Our starting design is a nanobody, a single antibody domain of 114 residues, set against a mostly helical patch on its target, an RsbT co-antagonist protein RsbRD N-terminal domain-containing protein from Chloroflexota. Every structure and every verdict on binding here comes from computation, with nothing measured in the laboratory.

The target sequence is: MCEHHAEKIAEQWYQAVSTNPRTPSYHSIPKETCLFQAAFLYKNLRSAYFSDNSFQQVRQLLDQLQYIEGLYAKGVPLPEAIYALVLMRRHIWLYSEFQVLCNTALDLQQEIESVNRTLLLFDYATYILAQKYHEMAG

The starting nanobody is: QVQLVESGGGLVQAEGSLRLSCLVSGDDFSKYIKGWYRQAPGKQREFVARIYSAGVTHYADSVRGRFTISKDNSKKTLYLQMGSLQPEDTAVYYCRLEWKYDYWGQGTQVTVSS

Backbone model:
């Protein structure tokens, strides 16, 4: 995934979470905060992907922004936080679909491999999100 | 309770510099997301800069390259170094802490004369 696309994907994701009825808490989170955090996560997912310990890299990425702690402090319920992550993953796919698609078998296979690798990183993020919410609820 | 006290504001000529400080009383300073906001007369309060506990920084486009946010956990102090100041930077500047609670300082006036 090209890094200059991260900001465009984050903008599309923000349009979704700021209006989606399943993410009402995000309607009141400032746009600049949402965009910065989403773009930061999108830009850094690639380095986590190529790491020998991608789970630890995803955790460090979330920790660097205090992303989960910030959501919890704002009172964002866990189902909304999960749905927002699902939308982040979905918007990578939607953005790729709107770009010029190359129909060669090689380009298609490279795209499928990229999506599968990205899905794993978001699976890790979802697990960590649930784990931290559970720990903070005590 | 957490209390935030800003200082370092004042009058400065255009292209000048100021350094704002925010002294924090209370526990857990290092855990808060720390930020600076400003409010000009007749305008809404706006984001200026933020620093996360791990040191990641975020700046508003209008101040990127001119302002630097930093922190000193041992002194429980948040800083904003403001350079290349312009009359448009005139505002009351507020520090903010976000974690378990959302705390704001009382503000310090920065006035930039042309």
């Amino acid at each position: 995934m090209c890094e200059h696309h991260a900001e465009k994907i984050a903008e599309q994701w923000y349009q979704a979470v700021s209006t989606n009825p399943r993410t009402p808490s995000y309607h009141s989170i400032p746009k600049e905060t949402c965009l910065f955090q989403a773009a930061f996560l999108y830009k850094n997912l690639r380095s986590a992907y190529f790491s020998d310990n991608s789970f630890q890299q995803v955790r460090q990425l979330l920790d660097q922004l205090q992303y989960i702690e910030g959501l919890y402090a704002k009172g964002v319920p866990l189902p909304e936080a999960i749905y927002a992550l699902v939308l982040m993953r979905r918007h990578i796919w939607l953005y790729s679909e709107f770009q010029v698609l190359c129909n060669t078998a090689l380009d298609l296979q490279q795209e499928i491999e990229s999506v599968n690798r990205t899905l794993l990183l978001f699976d890790y993020a979802t697990y960590i999100l649930a784990q931290k919410y559970h720990e903070m609820a005590g | 309770q957490v209390q935030l006290v800003e200082s370092g504001g004042g009058l400065v000529q255009a292209e000048g510099s100021l350094r704002l400080s925010c002294l924090v009383s209370g526990d857990d300073f290092s855990k808060y997301i720390k930020g600076w906001y400003r409010q000009a007369p007749g305008k809404q309060r706006e984001f200026v800069a933020r620093i996360y506990s791990a040191g990641v920084t975020h700046y508003a486009d209008s101040v990127r390259g001119r302002f630097t946010i930093s922190k000193d956990n041992s002194k429980k102090t948040l800083y904003l170094q403001m350079g290349s100041l312009q009359p448009e930077d005139t505002a009351v500047y507020y520090c903010r802490l976000e974690w378990k609670y959302d705390y704001w300082g009382q503000g310090t006036q920065v006035t930039v004369s042309s």

We number residues sequentially along each chain, without an antibody numbering scheme. In the nanobody's first binding loop, CDR1, the backbone of Lys31 hydrogen bonds to Gln66 in a target loop, and Ile33 rests against that same glutamine. In CDR2, Arg50 hydrogen bonds to target Thr33 and Ser53 to target Gln66, while Tyr52, Ala54, Val56 and His58 cover a helical surface made of the target's Glu32, Phe36, Phe40, Gln64 and Leu65. From the framework, Phe47 leans on target Glu32, and from CDR3, Glu98 forms a salt bridge with target Lys74. Each mutant is made from, and compared with, the best design so far, which we will call the working design.

We begin with A54L in CDR2, where the small alanine sits against target Gln64. This edit is predicted to be beneficial. Leucine keeps that contact and extends to target Asp63, so the likely gain is a branched hydrocarbon covering helix surface that a methyl group cannot reach. Even polar residues offer carbon atoms to pack against. Leu54 joins the working design.

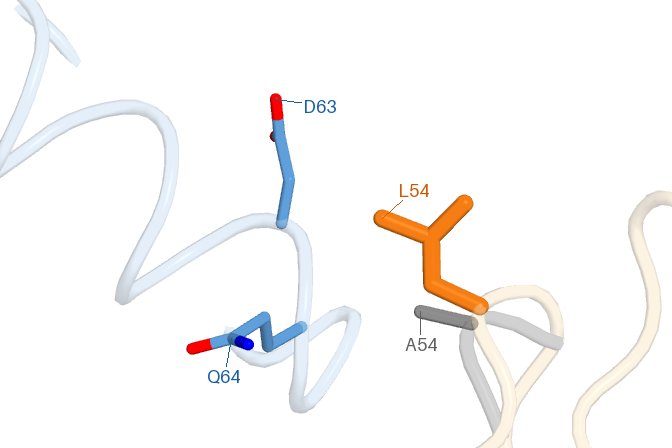
A54L beside target Asp63 and Gln64, with the old side chain in gray, the new one in orange and the target's residues in blue. Dashes in these pictures mark polar contacts in a single prediction; the description keeps to bonds found in a majority of the models.

Next is K31H in CDR1. The lysine hydrogen bonds to target Gln66 through its backbone. The swap is predicted to be neutral. Histidine makes the same bond, as we might expect when the main chain does the work. The nanobody's Glu98 and Trp99 lose contacts with target Lys74 and Glu69, respectively, at no evident net cost. We keep Lys31.

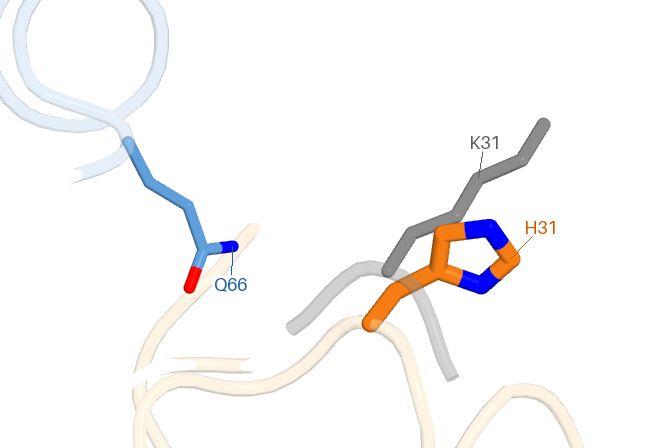
K31H with target Gln66.

Now consider Y52L. This CDR2 tyrosine, in the working design, hydrogen bonds to target Gln37 and lies against target Leu65. The mutant underperforms badly in silico. It has no reliably predicted pose, so we cannot read off new contacts. Plausibly, leucine is too short or the wrong shape to replace a flat ring here. Tyr52 stays.

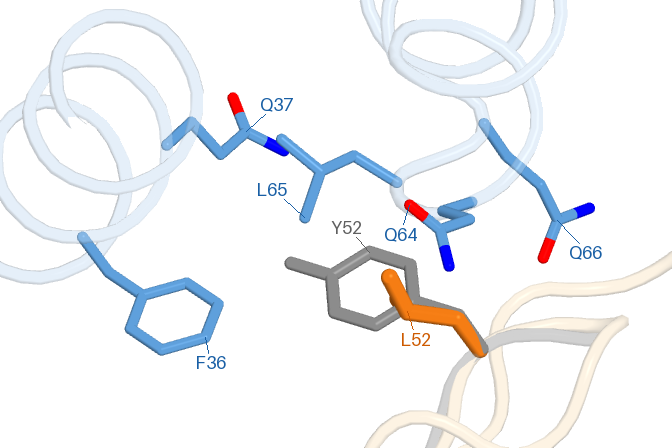
Y52L, with the mutant laid onto the earlier design's pose, among target Phe36, Gln37, Gln64, Leu65 and Gln66.

Farther along CDR2, T57F replaces a threonine that only grazes target Phe36. In silico, the mutant performs about as well as the working design. The phenylalanine also just brushes Phe36, suggesting that this position is poorly placed to use a larger side chain. Elsewhere, the nanobody's Asp61 comes near the like charge of target Glu32. We retain Thr57.

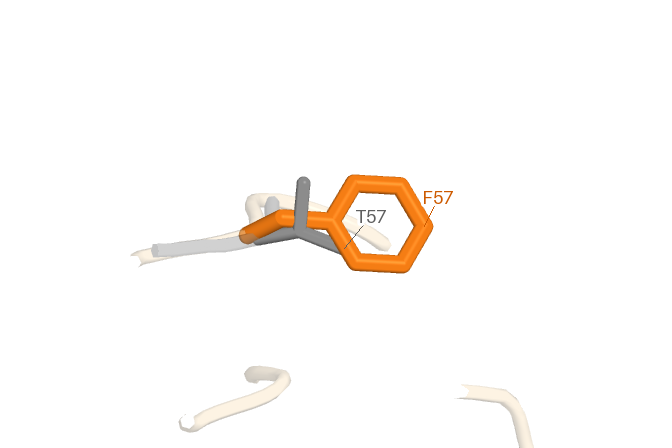
T57F, with no target residue close enough to be drawn.

With Y52F we return to the tyrosine that touches target Gln37 and Leu65, this time removing only its hydroxyl. The mutant outperforms the working design in silico. The hydrogen bond is gone, but the ring now nestles against target Thr33, Phe36, Gln37 and Leu65. Around it, the nanobody's Ser53 and Trp99 gain packing against target Gln66, while its Ile33 loses it, and its Glu98 trades the salt bridge for a hydrogen bond to target Thr33. Taken with the leucine result, this suggests that the ring is what matters, and that it settles better into this partly hydrophobic site without a polar tip. We carry Phe52 forward.

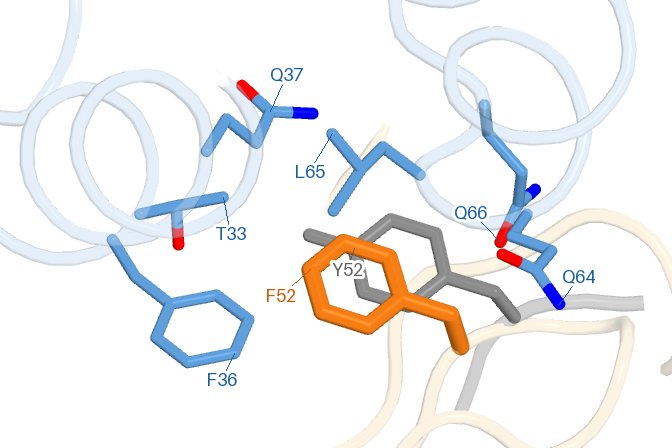
Y52F among target Thr33, Phe36, Gln37, Gln64, Leu65 and Gln66.

Back in CDR1, Y32V changes a tyrosine that has only glancing contact with target Gln66. The edit is predicted to be strongly deleterious. Valine skims Gln66 too, so the direct contact explains little. The differences lie elsewhere: the nanobody's His58 gains contact with target Glu32, but its Phe52, Glu98 and Trp99 let go of target Gln37, Thr33 and Gln66, respectively. Perhaps the tyrosine supports the arrangement of the binding loops. It stays in place.

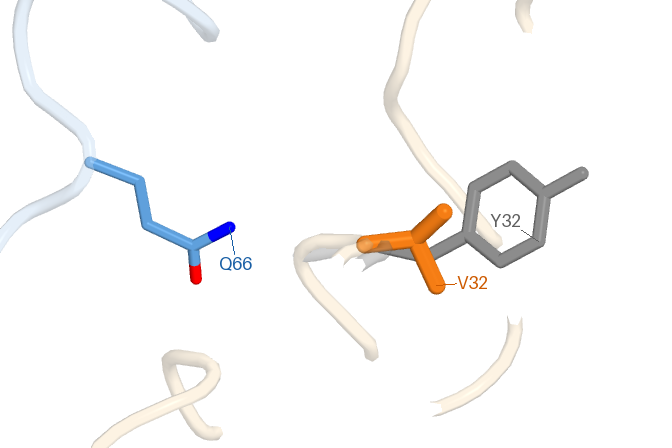
Y32V beside target Gln66, with the old binder laid onto the new pose.

Our next mutant, H58W, enlarges a CDR2 ring that rests on target Phe36. It underperforms by a wide margin in silico, and no trustworthy pose emerges. An aromatic neighbor does not guarantee room for a bigger ring, and the bulky indole may simply not fit where histidine does. The working design keeps His58.

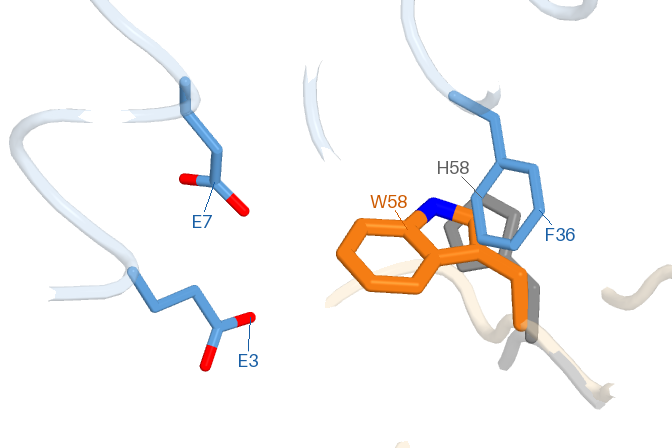
H58W with target Glu3, Glu7 and Phe36.

Y32T puts a small polar residue in place of the CDR1 tyrosine that lightly touches target Gln66. The prediction is a strongly deleterious change. Threonine makes no consistent contact with the target, and the nanobody's Phe52, Glu98 and Trp99 lose the same contacts as they did with valine. Since these similarly shaped residues both fare poorly despite differing in polarity, we can infer that the tyrosine's size or shape matters, possibly within the nanobody itself. Tyr32 remains.

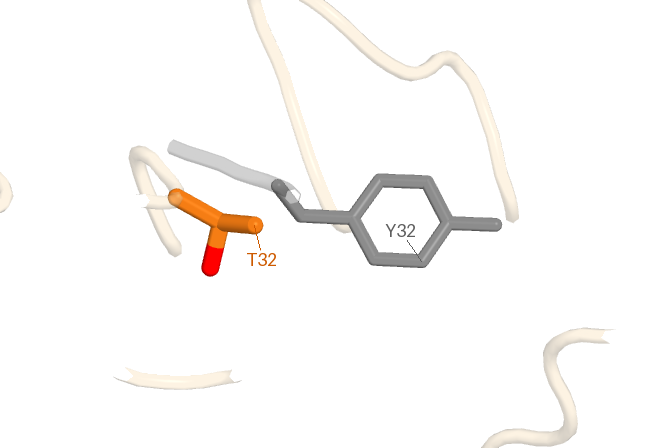
Y32T, with no target residue near enough to appear.

We move to CDR3 for W99L. The tryptophan spreads across target Gln66, Glu69, Gly70 and Ala73, and its backbone hydrogen bonds to target Lys74. Replacing it is predicted to be beneficial. Leucine packs only against Glu69, and the rest of the interface adjusts. The nanobody's Ile33 regains target Gln66 and its His58 regains target Glu32, while Phe52 comes off target Gln37, Ser53 loses its packing on target Gln66, and Glu98 loses its bond to target Thr33. These contacts do not clearly explain the gain, though a smaller side chain may let the other loops seat more comfortably. Leu99 enters the working design.

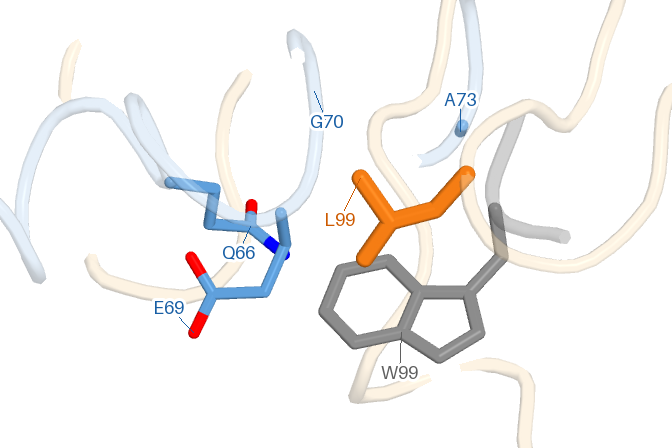
W99L against target Gln66, Glu69, Gly70 and Ala73, with the old binder laid onto the new pose.

L99A then trims the leucine that lies against target Glu69 down to a methyl group. This mutant underperforms severely in silico. Alanine loses Glu69 and makes only faint contact with target Ala73. The position apparently needs enough side chain to reach the helix, so we hold on to Leu99.

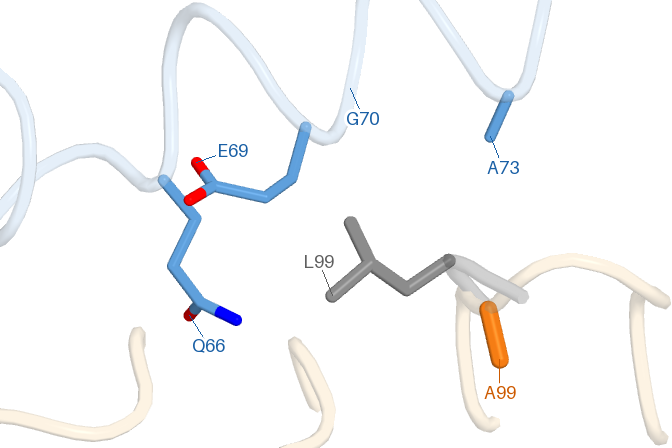
L99A near target Gln66, Glu69, Gly70 and Ala73.

In CDR2, R50T replaces the arginine that hydrogen bonds to target Thr33. The edit is predicted to be deleterious. Threonine has no lasting contact with the target, probably because it is too short to span the gap. The nanobody's Phe52 picks up target Thr33 and Gln37, and its Ser53 packs against target Gln66, but its Leu99 slips off target Glu69. The added packing does not seem to make up for the losses, and Arg50 stays.

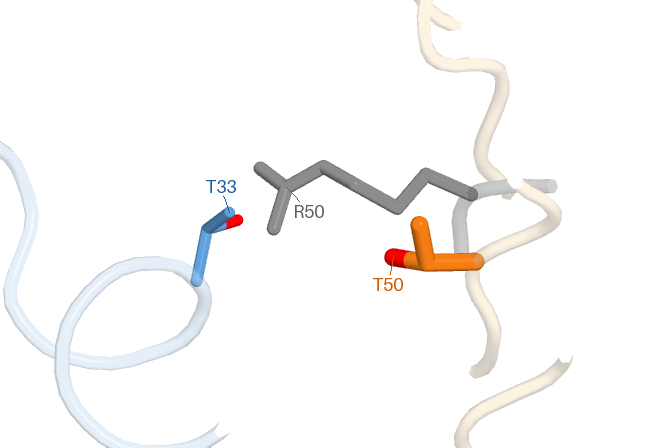
R50T with target Thr33.

L54F brings a ring to the spot where the nanobody's leucine covers target Asp63 and Gln64. In silico, it underperforms the working design. Phenylalanine touches the same residues, so the contacts alone give no reason. Its rigid, flat shape may follow this helix surface less well. We stay with Leu54.

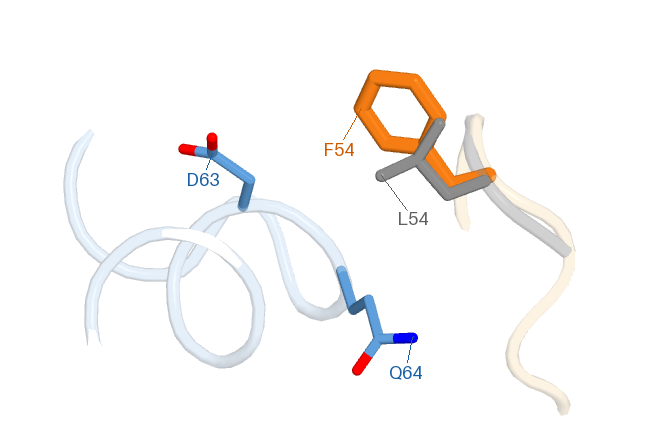
L54F beside target Asp63 and Gln64.

L54N offers those same target residues, Asp63 and Gln64, a polar amide roughly the size of the leucine. It is predicted to be highly deleterious, and the complex has no dependable pose. Polar neighbors might seem to invite a polar partner, but an amide is costly to strip of water unless it finds well-aligned hydrogen bonds. Alongside alanine and phenylalanine, this points to a preference for a medium-sized nonpolar side chain. Leucine is retained.

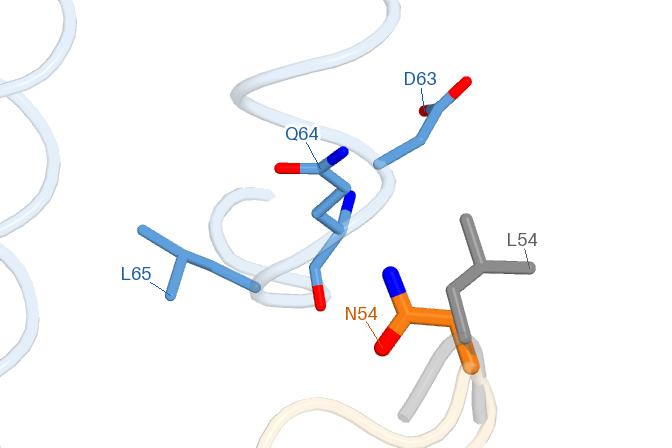
L54N with target Asp63, Gln64 and Leu65.

With L99Y, an aromatic residue takes the place of the CDR3 leucine that meets target Glu69. The mutant falls far behind, underperforming heavily in silico. Tyrosine still packs against Glu69, so this contact does not account for the drop. Leucine has now done better than both tryptophan and tyrosine, as well as alanine, which suggests that a mid-sized aliphatic shape suits the site. Leu99 stays.

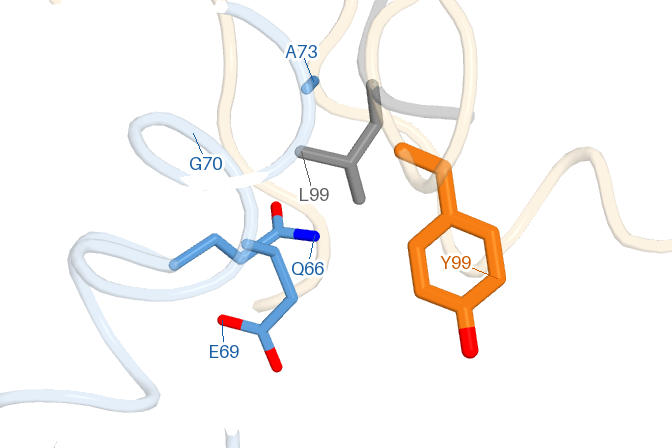
L99Y near target Gln66, Glu69, Gly70 and Ala73.

S53P changes a CDR2 serine that hydrogen bonds to target Gln66 through both backbone and side chain. Proline here is predicted to be deleterious. It rests against Gln66, but with neither a hydroxyl nor a backbone NH, it does not reproduce the serine's bonds. The nanobody's Lys31 and Ile33 also lose hold of that glutamine, so the likely cost is disruption of the whole network around it. We keep Ser53.

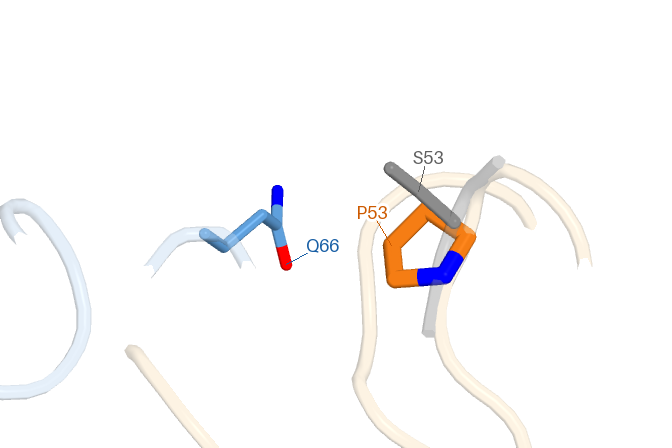
S53P with target Gln66.

F52L swaps out the CDR2 phenylalanine, which at this stage lies against target Phe36 and Leu65. The mutant underperforms dramatically in silico. Just as when leucine replaced tyrosine here, no pose can be assigned with confidence. Hydrophobicity alone appears insufficient, and the site seems to need the breadth of a ring. Phe52 remains.

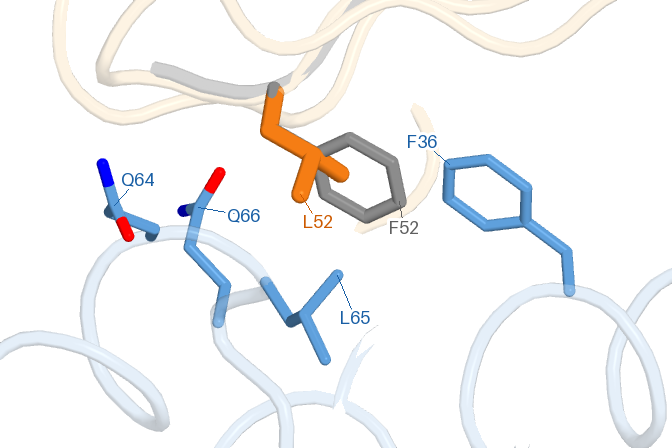
F52L, with the mutant laid onto the earlier design's pose, among target Phe36, Gln64, Leu65 and Gln66.

That leaves the best design overall, which carries A54L, Y52F and W99L. It far outperforms the starting nanobody in silico, and its interface is predicted with confidence.

Its sequence is: QVQLVESGGGLVQAEGSLRLSCLVSGDDFSKYIKGWYRQAPGKQREFVARIFSLGVTHYADSVRGRFTISKDNSKKTLYLQMGSLQPEDTAVYYCRLELKYDYWGQGTQVTVSS

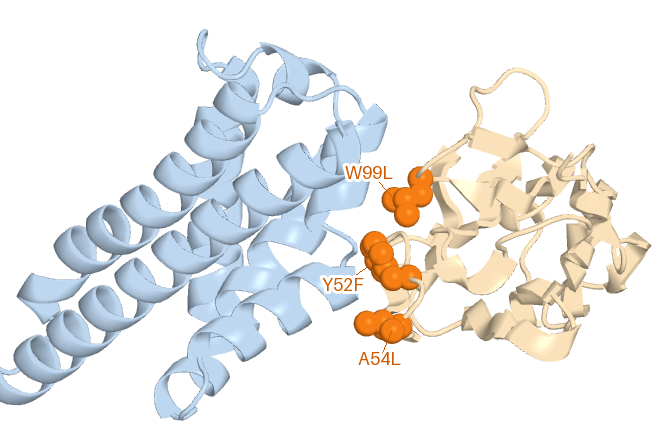
The whole final complex, with the target in pale blue, the nanobody in pale orange and the side chains that differ from the start as orange spheres.

So what does this target want from a binder? The predictions favor an aromatic ring at nanobody position 52, preferably phenylalanine, against target Phe36 and Leu65. They favor leucine at position 54, over target Asp63 and Gln64, and again at position 99, against target Glu69. They also favor keeping the polar anchors: the long Arg50 reaching target Thr33, and Ser53 bonding to target Gln66 alongside the backbone of position 31, where lysine and histidine do about equally well. His58 beside target Phe36 is worth preserving, as is the nanobody's Tyr32, despite its slight contact with the target. Ile33, Phe47 and Val56 complete the modelled interface, but are never varied.

The predictions argue against leucine at 52, a small, aromatic or amide side chain at 54, alanine or a large aromatic at 99, proline at 53, tryptophan at 58, and short replacements at 32 or 50. Extra bulk at 57 brings no predicted gain. Above all, they favor side chains whose shape fits each site, even when a larger residue would touch more of the target.